The binder covers a mostly helical surface of a DUF7674 domain-containing protein from Paenibacillaceae, where glutamates lie among nonpolar and aromatic side chains. All structures and outcomes here are model predictions, not experimental results.

Target sequence: MDYEELINYLLIQFPSLKEEYLENEHMHGLPHCVYETILVPEIEVWCKTKNDNNLVKLSDFLEELLLSDDSKIKEVVNVSVLEPIVLGSKDIIPYLSRHLHEVSQQELDYWQKRYSINDN

Starting minibinder, 74 residues: DERERRREIKAAEFIIERLKNRFRRARGADDDSYAQRRRIFRIAKEEIEAVVPSEEARQELAKLLDALLAEMIR

A model of the two together, with the target as the first chain:
Amino acid sequence: MDYEELINYLLIQFPSLKEEYLENEHMHGLPHCVYETILVPEIEVWCKTKNDNNLVKLSDFLEELLLSDDSKIKEVVNVSVLEPIVLGSKDIIPYLSRHLHEVSQQELDYWQKRYSINDN
Amino acid sequence: DERERRREIKAAEFIIERLKNRFRRARGADDDSYAQRRRIFRIAKEEIEAVVPSEEARQELAKLLDALLAEMIR
């Protein structure tokens, strides 16, 4: 799988995102925009509603992408999923972390450390 | 045609608005923050190149982005 397949792969894994994607033609073909503005808000919803089924799928999905040989794929996950969560959705991080696999958690830890979050 | 051009304009505007929002949220004066803002900026340029078909329009948007980056870094 390569960078150009990221949007299709996301929508196959999470079909519930298709409606919003189709309604927003200006995002078509733009993986960073789609991941940050469609996927990230859904991750927040899944954490707040404790949708563990989707969070398990998400954890497998993110780990697979971060293990890719394509650095552009890893960049989408880091820059347009994990970093935005640290910057704007800090309250879900404890619950999300319960589901993340090793590489995903290491990258999330990097962003948390980089943006220095007080213990409170 | 006209509908496609409108979609391209909206896409470019969305990319630029995302860039501005990221600059506001990810502020910092250290070298790592500076490098990250340049990385986000490069991504925005690549996205505009992917969505805007005219080379002349791409070059004009790139000039606007370069000016924005210089202003937001300072």
């Amino acid at each position: 799988m390569d960078y150009e397949e990221l949007i299709n792969y996301l929508l196959i894994q999470f079909p519930s995102l298709k409606e919003e994607y189709l309604e927003n033609e200006h995002m078509h073909g733009l993986p960073h925009c789609v991941y940050e503005t469609i996927l990230v808000p859904e991750i927040e919803v899944w954490c707040k509603t404790k949708n563990d089924n989707n969070l398990v799928k998400l954890s497998d999905f993110l780990e697979e992408l971060l293990l890719s040989d394509d650095s552009k794929i890893k960049e989408v996950v880091n820059v347009s999923v994990l970093e935005p969560i640290v910057l704007g959705s800090k309250d879900i991080i404890p619950y999300l972390s319960r589901h993340l696999h090793e590489v995903s958690q290491q990258e999330l830890d990097y962003w948390q450390k980089r943006y220095s979050i007080n213990d409170n | 045609d006209e509908r496609e051009r409108r979609r391209e304009i909206k896409a470019a505007e969305f990319i630029i608005e995302r860039l501005k929002n990221r600059f506001r949220r990810a502020r910092g004066a250290d070298d790592d923050s500076y490098a990250q803002r340049r990385r986000i900026f490069r991504i925005a340029k690549e996205e505009i190149e992917a969505v805007v078909p005219s080379e002349e329009a791409r070059q004009e948007l790139a000039k606007l982005l370069d000016a924005l980056l210089a202003e937001m870094i300072r």

Mutations are always in the binder. Each candidate is compared with the template, the best design so far, which stays in place unless a replacement is named.

## Candidate 1

Problem: Are Arg25 to Gln and Ala29 to Arg predicted to be deleterious to binding?

Solution: No, they are neutral. In helix 1, Gln25 rests against target Leu87, which the arginine only grazed. Loop position 29 makes no lasting contact either way.

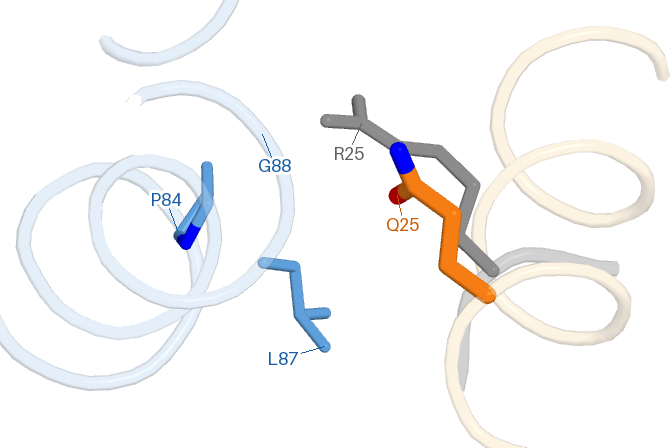
Arg25 to Gln near target Pro84, Leu87 and Gly88, with the old side chain gray, the new orange and target residues blue. In every panel, a dashed line is a polar contact in that particular model; the text follows the consensus of the predictions, so the two can differ.

## Candidate 2

Problem: Would you expect Phe14 to Leu, Arg22 to Met, Ser33 to Tyr and Arg42 to Lys to help engagement?

Solution: No, they should hinder it greatly. No reliable pose emerges. Possible causes include shrinking Phe14, which covered target His26, Met27, Cys33 and Thr37, and removing Arg22's salt bridges to target Glu36 and Glu83.

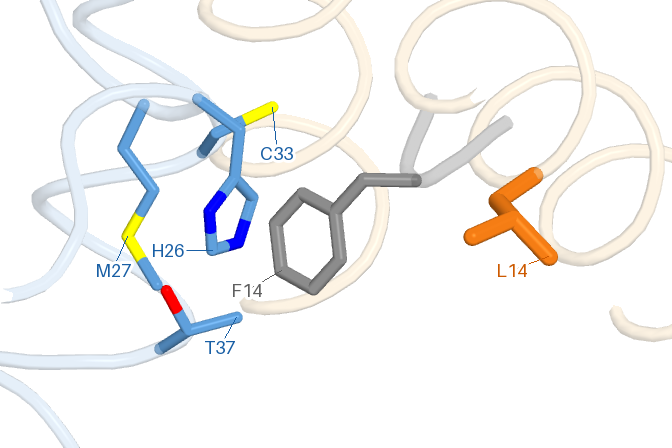
Phe14 to Leu, overlaid on the template's pose, with target His26, Met27, Cys33 and Thr37.

## Candidate 3

Problem: True or false: Phe14 to Leu, Arg25 to Gln, Gln36 to Arg and Ala62 to Leu strengthen predicted binding.

Solution: False; it weakens. Leu14 no longer reaches target Thr37. In helix 2, Arg36 gives up a hydrogen bond to target Glu83 and brings positive charge near target Arg114. Either could contribute.

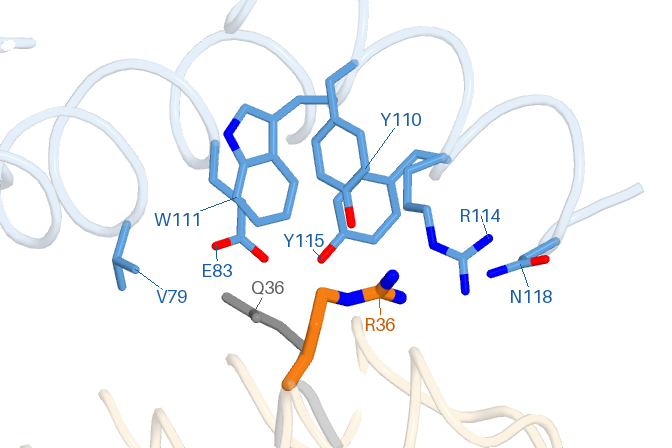
Gln36 to Arg with target Glu83, Trp111, Arg114 and Tyr115.

## Candidate 4

Problem: If we make Arg22 to Val and Ala26 to Ser, do we lose predicted affinity?

Solution: Yes, it falls sharply. The binder cannot be placed with confidence. Valine cannot reproduce Arg22's salt bridges or its hydrogen bond to target Val79's backbone, while serine makes the loop contact with target Tyr115 more polar.

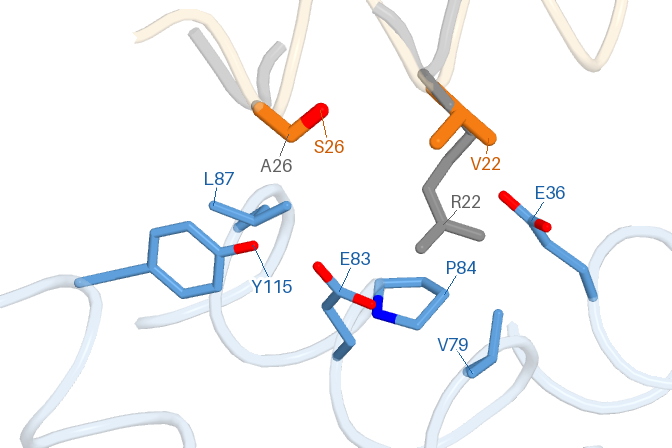
Arg22 to Val and Ala26 to Ser with target Glu36, Val79, Glu83 and Tyr115.

## Candidate 5

Problem: Can Glu13 to Ala, Ala29 to Arg, Asp32 to Glu and Pro53 to Ser be regarded as beneficial?

Solution: Yes, they are predicted to be, and this becomes the template. In helix 2, the longer Glu32 keeps a backbone hydrogen bond to target Arg114 and now also leans against it. The other three make no lasting target contact. Elsewhere, binder Arg3 pairs with target Glu25 and binder Arg25 meets target Leu87. No single mutation can be credited.

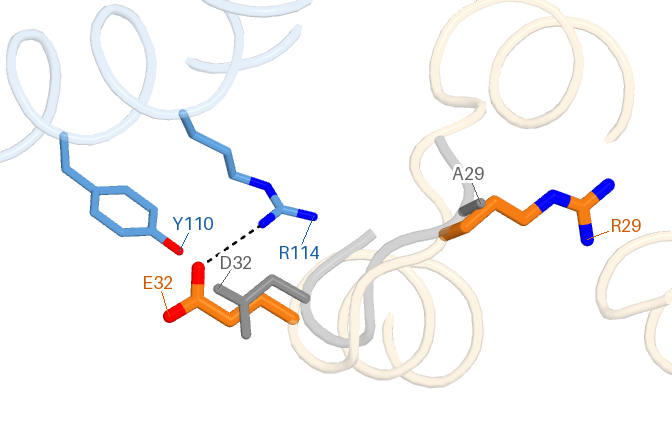
Asp32 to Glu and Ala29 to Arg with target Tyr110 and Arg114.

## Candidate 6

Problem: Rate Lys10 to Phe, Arg18 to Asn, Gln36 to Trp and Arg39 to Val: helps, hurts or neutral?

Solution: Hurts badly, by prediction. The pose shifts, and the salt bridges from Arg18 to target Glu36 and Arg39 to target Glu75 disappear. Trp36's new hydrogen bond to target Tyr110 apparently cannot compensate.

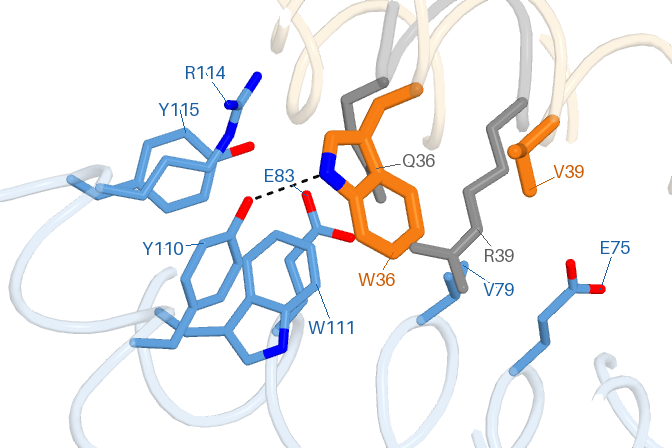
Gln36 to Trp and Arg39 to Val with target Glu75, Val79, Tyr110 and Trp111.

## Candidate 7

Problem: Are Arg22 to Trp and Glu32 to Asp deleterious to modelled binding?

Solution: No, they are neutral. Trp22 forfeits both salt bridges but hydrogen-bonds to target Glu83, and Asp32 lets go of target Arg114. Binder Arg18 and Arg29 gain contacts that may offset this. Position 22 apparently can manage without a charge.

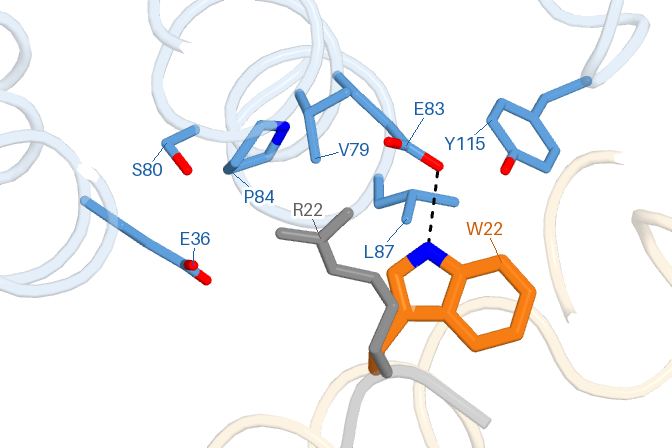
Arg22 to Trp with target Glu36, Val79, Glu83 and Pro84.

## Candidate 8

Problem: Would you expect Arg7 to Leu and Arg39 to Gln to help engagement?

Solution: No, they should hinder it. In helix 1, Leu7 still touches target Glu25 but cannot hydrogen-bond to its backbone. In helix 2, Gln39 trades the salt bridge with target Glu75 for a hydrogen bond and leaves target Val79. Positive charge probably suits this acidic surface better.

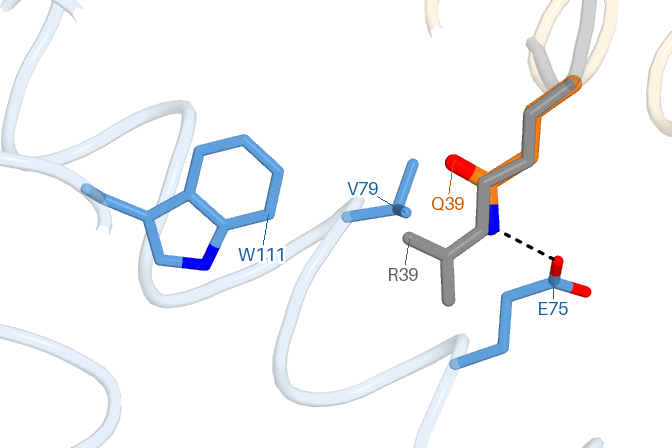
Arg39 to Gln with target Glu75, Val79 and Trp111.

## Candidate 9

Problem: True or false: Arg3 to Ala, Ala11 to Val, Phe14 to Tyr and Arg39 to Gln strengthen predicted binding.

Solution: False; it gets much weaker. Salt bridges to target Glu25 and Glu75 vanish. Val11 still meets target His26, but Tyr14 loses target Met27 and Thr37, perhaps because its hydroxyl fits poorly there.

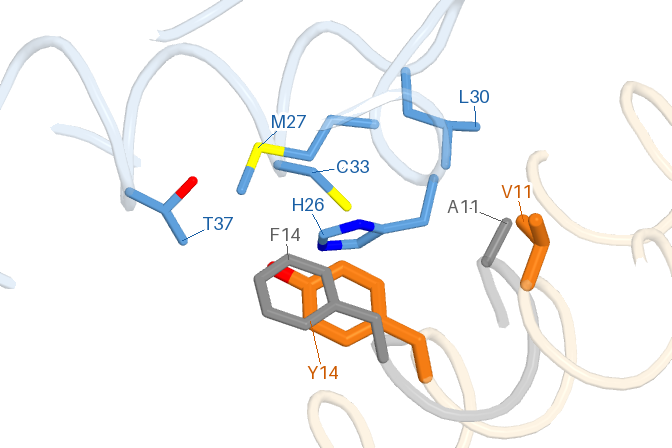
Phe14 to Tyr and Ala11 to Val with target His26, Met27, Cys33 and Thr37.

## Candidate 10

Problem: If we make Arg18 to Asn and Arg25 to Gln, do we lose predicted affinity?

Solution: Yes, a great deal. In helix 1, the short, uncharged Asn18 reaches neither target Cys33 nor Glu36. Gln25 loses a hydrogen bond to target Leu87's backbone, but was tolerated in candidate 1, making position 18 the likelier cause.

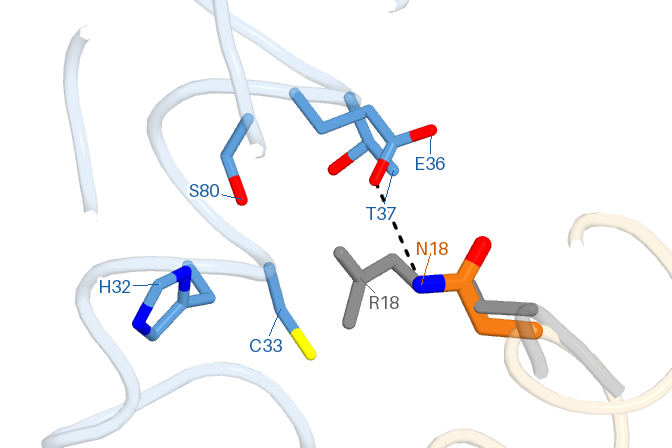
Arg18 to Asn with target His32, Cys33 and Glu36.

## Candidate 11

Problem: Can Lys10 to Val, Asp30 to Glu, Glu32 to Ala and Arg42 to Asn be regarded as beneficial?

Solution: No, they are predicted to be very detrimental. Asn42 drops helix 2's second salt bridge to target Glu75, and Ala32 only brushes target Arg114. These losses seem to outweigh Glu30's new contact with target Tyr115.

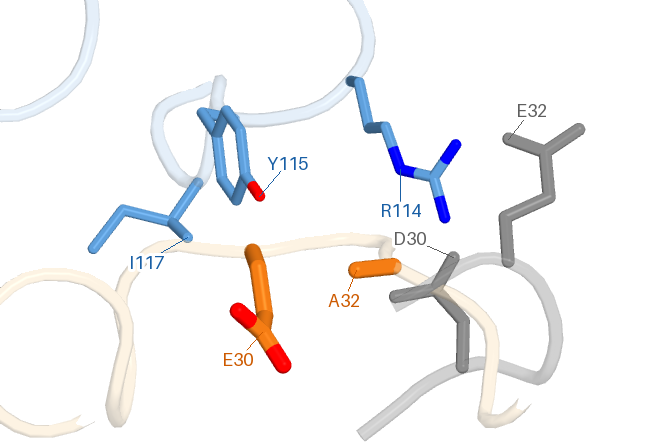
Asp30 to Glu and Glu32 to Ala with target Arg114 and Tyr115, the template overlaid on the new pose.

## Candidate 12

Problem: Rate Ala26 to Ile and Phe41 to Tyr: helps, hurts or neutral?

Solution: Helps, by prediction, and this becomes the template. Loop residue Ile26 lies against target Tyr115, as alanine did, plausibly offering the ring more nonpolar surface. Position 41 in helix 2 stays clear of the target. No new partner appears, so the contacts leave the gain largely unexplained.

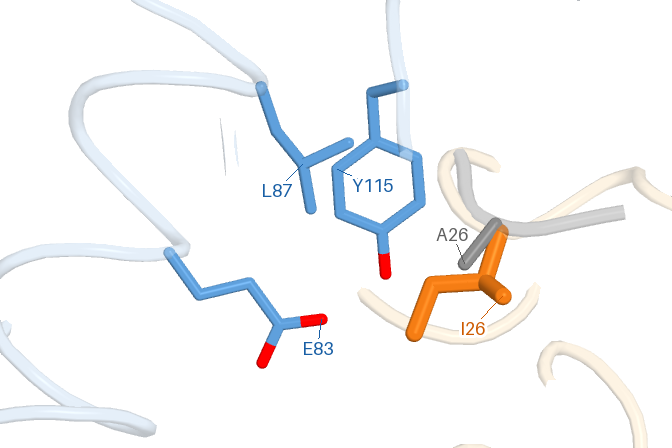
Ala26 to Ile with target Glu83, Leu87 and Tyr115.

## Candidate 13

Problem: Are Arg3 to Lys, Arg22 to Tyr, Arg39 to Ser and Ile40 to Thr deleterious to modelled binding?

Solution: Yes, severely. No convincing complex forms. Losing Arg22 and Arg39 together removes the charges paired with target Glu36 and Glu83 and one paired with Glu75, plausibly loosening both helices.

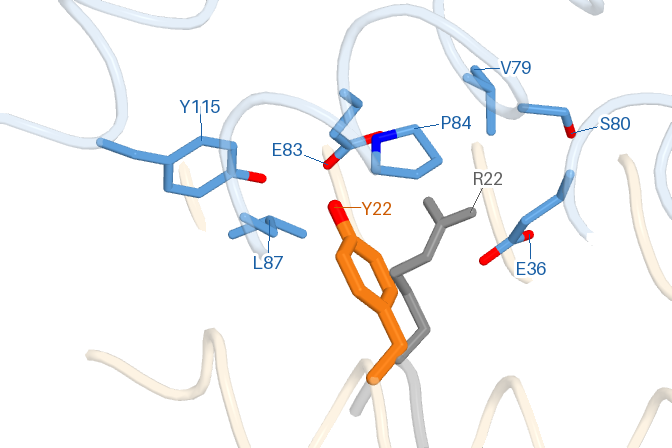
Arg22 to Tyr, overlaid on the template's pose, with target Glu36, Val79 and Glu83.

## Candidate 14

Problem: Would you expect Arg18 to Met, Glu32 to Ser, Gln36 to Glu and Arg39 to Tyr to help engagement?

Solution: No, they should hinder it greatly. Met18 and Tyr39 keep close contact but cannot form salt bridges to target Glu36 and Glu75. The binder's new Glu36 pairs with target Arg114 yet sits near target Glu83, probably repelling it.

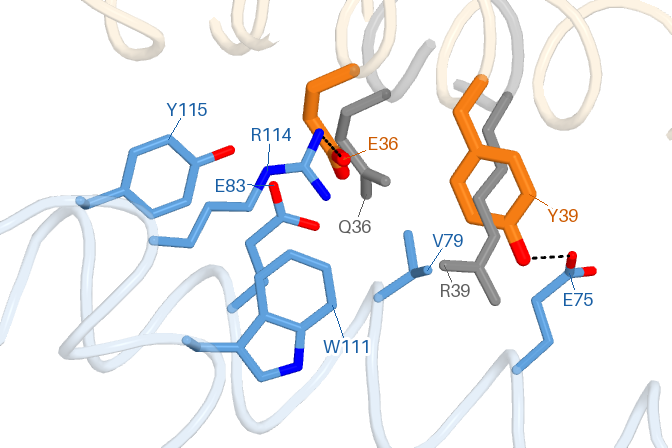
Gln36 to Glu and Arg39 to Tyr with target Glu75, Glu83 and Arg114.

## Candidate 15

Problem: True or false: Arg18 to Gln and Gln36 to Lys strengthen predicted binding.

Solution: False; it weakens drastically. The pose becomes uncertain. Gln18 lacks the charge to pair with target Glu36, and Lys36 may be repelled by target Arg114.

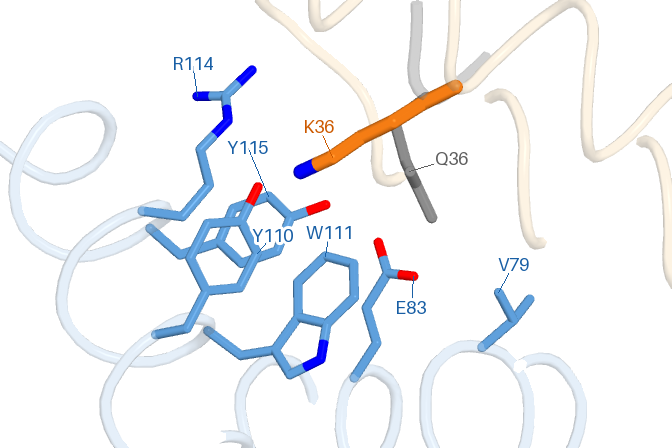
Gln36 to Lys with target Glu83, Trp111 and Arg114.

## Candidate 16

Problem: If we make Arg22 to Phe and Glu47 to Leu, do we lose predicted affinity?

Solution: Yes, it falls steeply. No dependable pose is found. Unlike arginine or tryptophan, Phe22 cannot donate a hydrogen bond to target Glu83. Replacing Glu47, which touched target Leu30 from helix 2, may also matter.

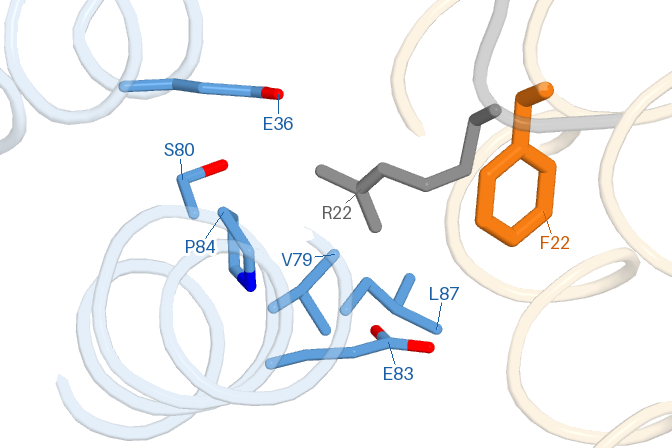
Arg22 to Phe, overlaid on the template's pose, with target Glu36, Val79 and Glu83.

## Candidate 17

Problem: Can Ser33 to Asp and Arg74 to Gln be regarded as beneficial?

Solution: No, they are predicted to be inconsequential. In helix 2, Asp33 forms a salt bridge with target Arg114, which serine only skimmed; solvent exposure may limit its value. Terminal position 74 stays off the interface.

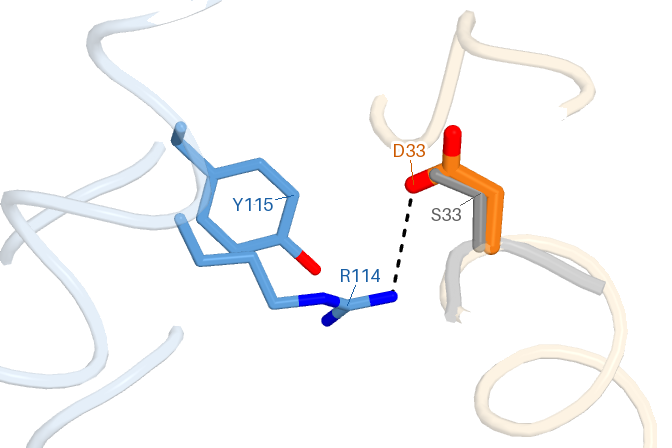
Ser33 to Asp with target Arg114 and Tyr115.

## Candidate 18

Problem: Rate Ile43 to Thr and Glu47 to Tyr: helps, hurts or neutral?

Solution: Hurts badly, by prediction. The binder's position is left in doubt. Ile43 in helix 2 nestled against target His32, Glu75 and Val79, which smaller, polar threonine may cover poorly. Bulky Tyr47 could crowd target Leu30.

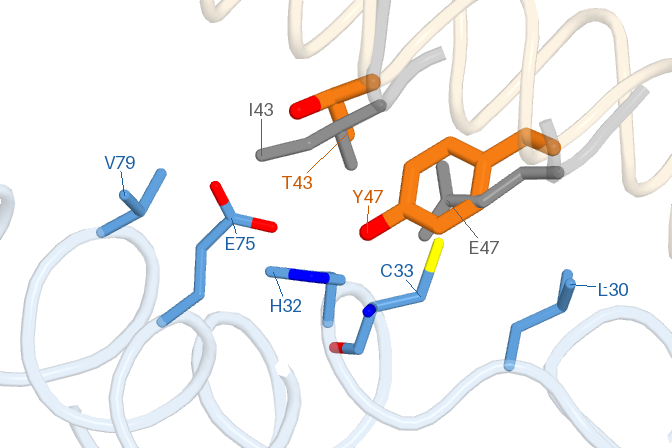
Glu47 to Tyr and Ile43 to Thr, overlaid on the template's pose, with target Leu30, His32, Glu75 and Val79.

## Candidate 19

Problem: Are Ile43 to Pro and Glu47 to Leu deleterious to modelled binding?

Solution: Yes, severely. No trustworthy pose results. Proline removes isoleucine's nonpolar bulk and probably distorts helix 2. Leu47's share cannot be separated out.

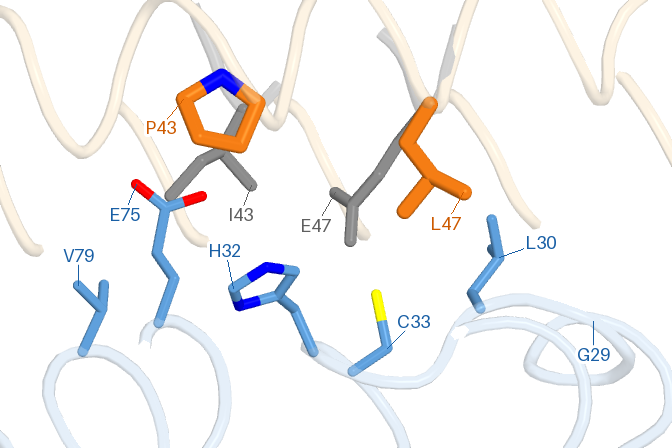
Ile43 to Pro and Glu47 to Leu, overlaid on the template's pose, with target Leu30, His32 and Val79.

## What the target wants

The best design is candidate 12, which has a confidently modelled interface and is predicted to bind far better than the start. It carries Glu13 to Ala, Ala26 to Ile, Ala29 to Arg, Asp32 to Glu, Phe41 to Tyr and Pro53 to Ser.

Final sequence: DERERRREIKAAAFIIERLKNRFRRIRGRDDESYAQRRRIYRIAKEEIEAVVSSEEARQELAKLLDALLAEMIR

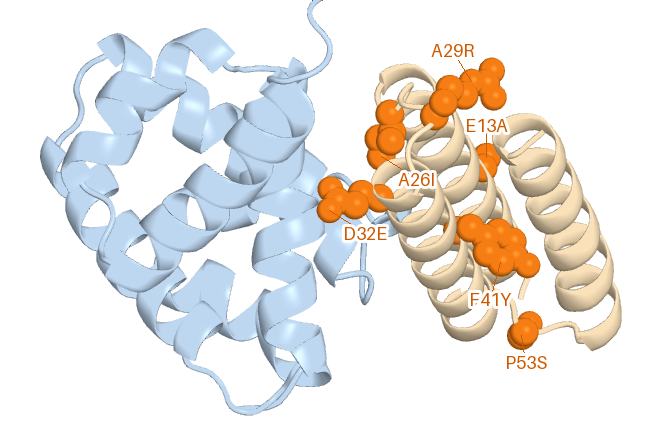
The final complex, target pale blue and binder pale orange, with side chains that differ from the start as orange spheres.

Because mutations came in groups, each position's role is inferred. The predictions favor arginines facing the target's glutamates: binder Arg18 at Glu36, Arg39 and Arg42 at Glu75, and Arg3 and Arg7 at Glu25. Binder position 22 seems to need a large hydrogen-bond donor for target Glu83, either arginine or tryptophan.

They also favor nonpolar side chains in three places: binder Phe14 over target Met27 and Cys33, binder Ile43 against target Val79, and binder Ile26 beside target Tyr115. Uncharged Gln36 suits the spot between target Glu83 and Arg114, with binder Glu32 alongside.

The predictions argue against removing the charge at binder positions 18, 39 or 42, adding either charge at 36, replacing Phe14 or Ile43, and putting leucine or tyrosine at 47.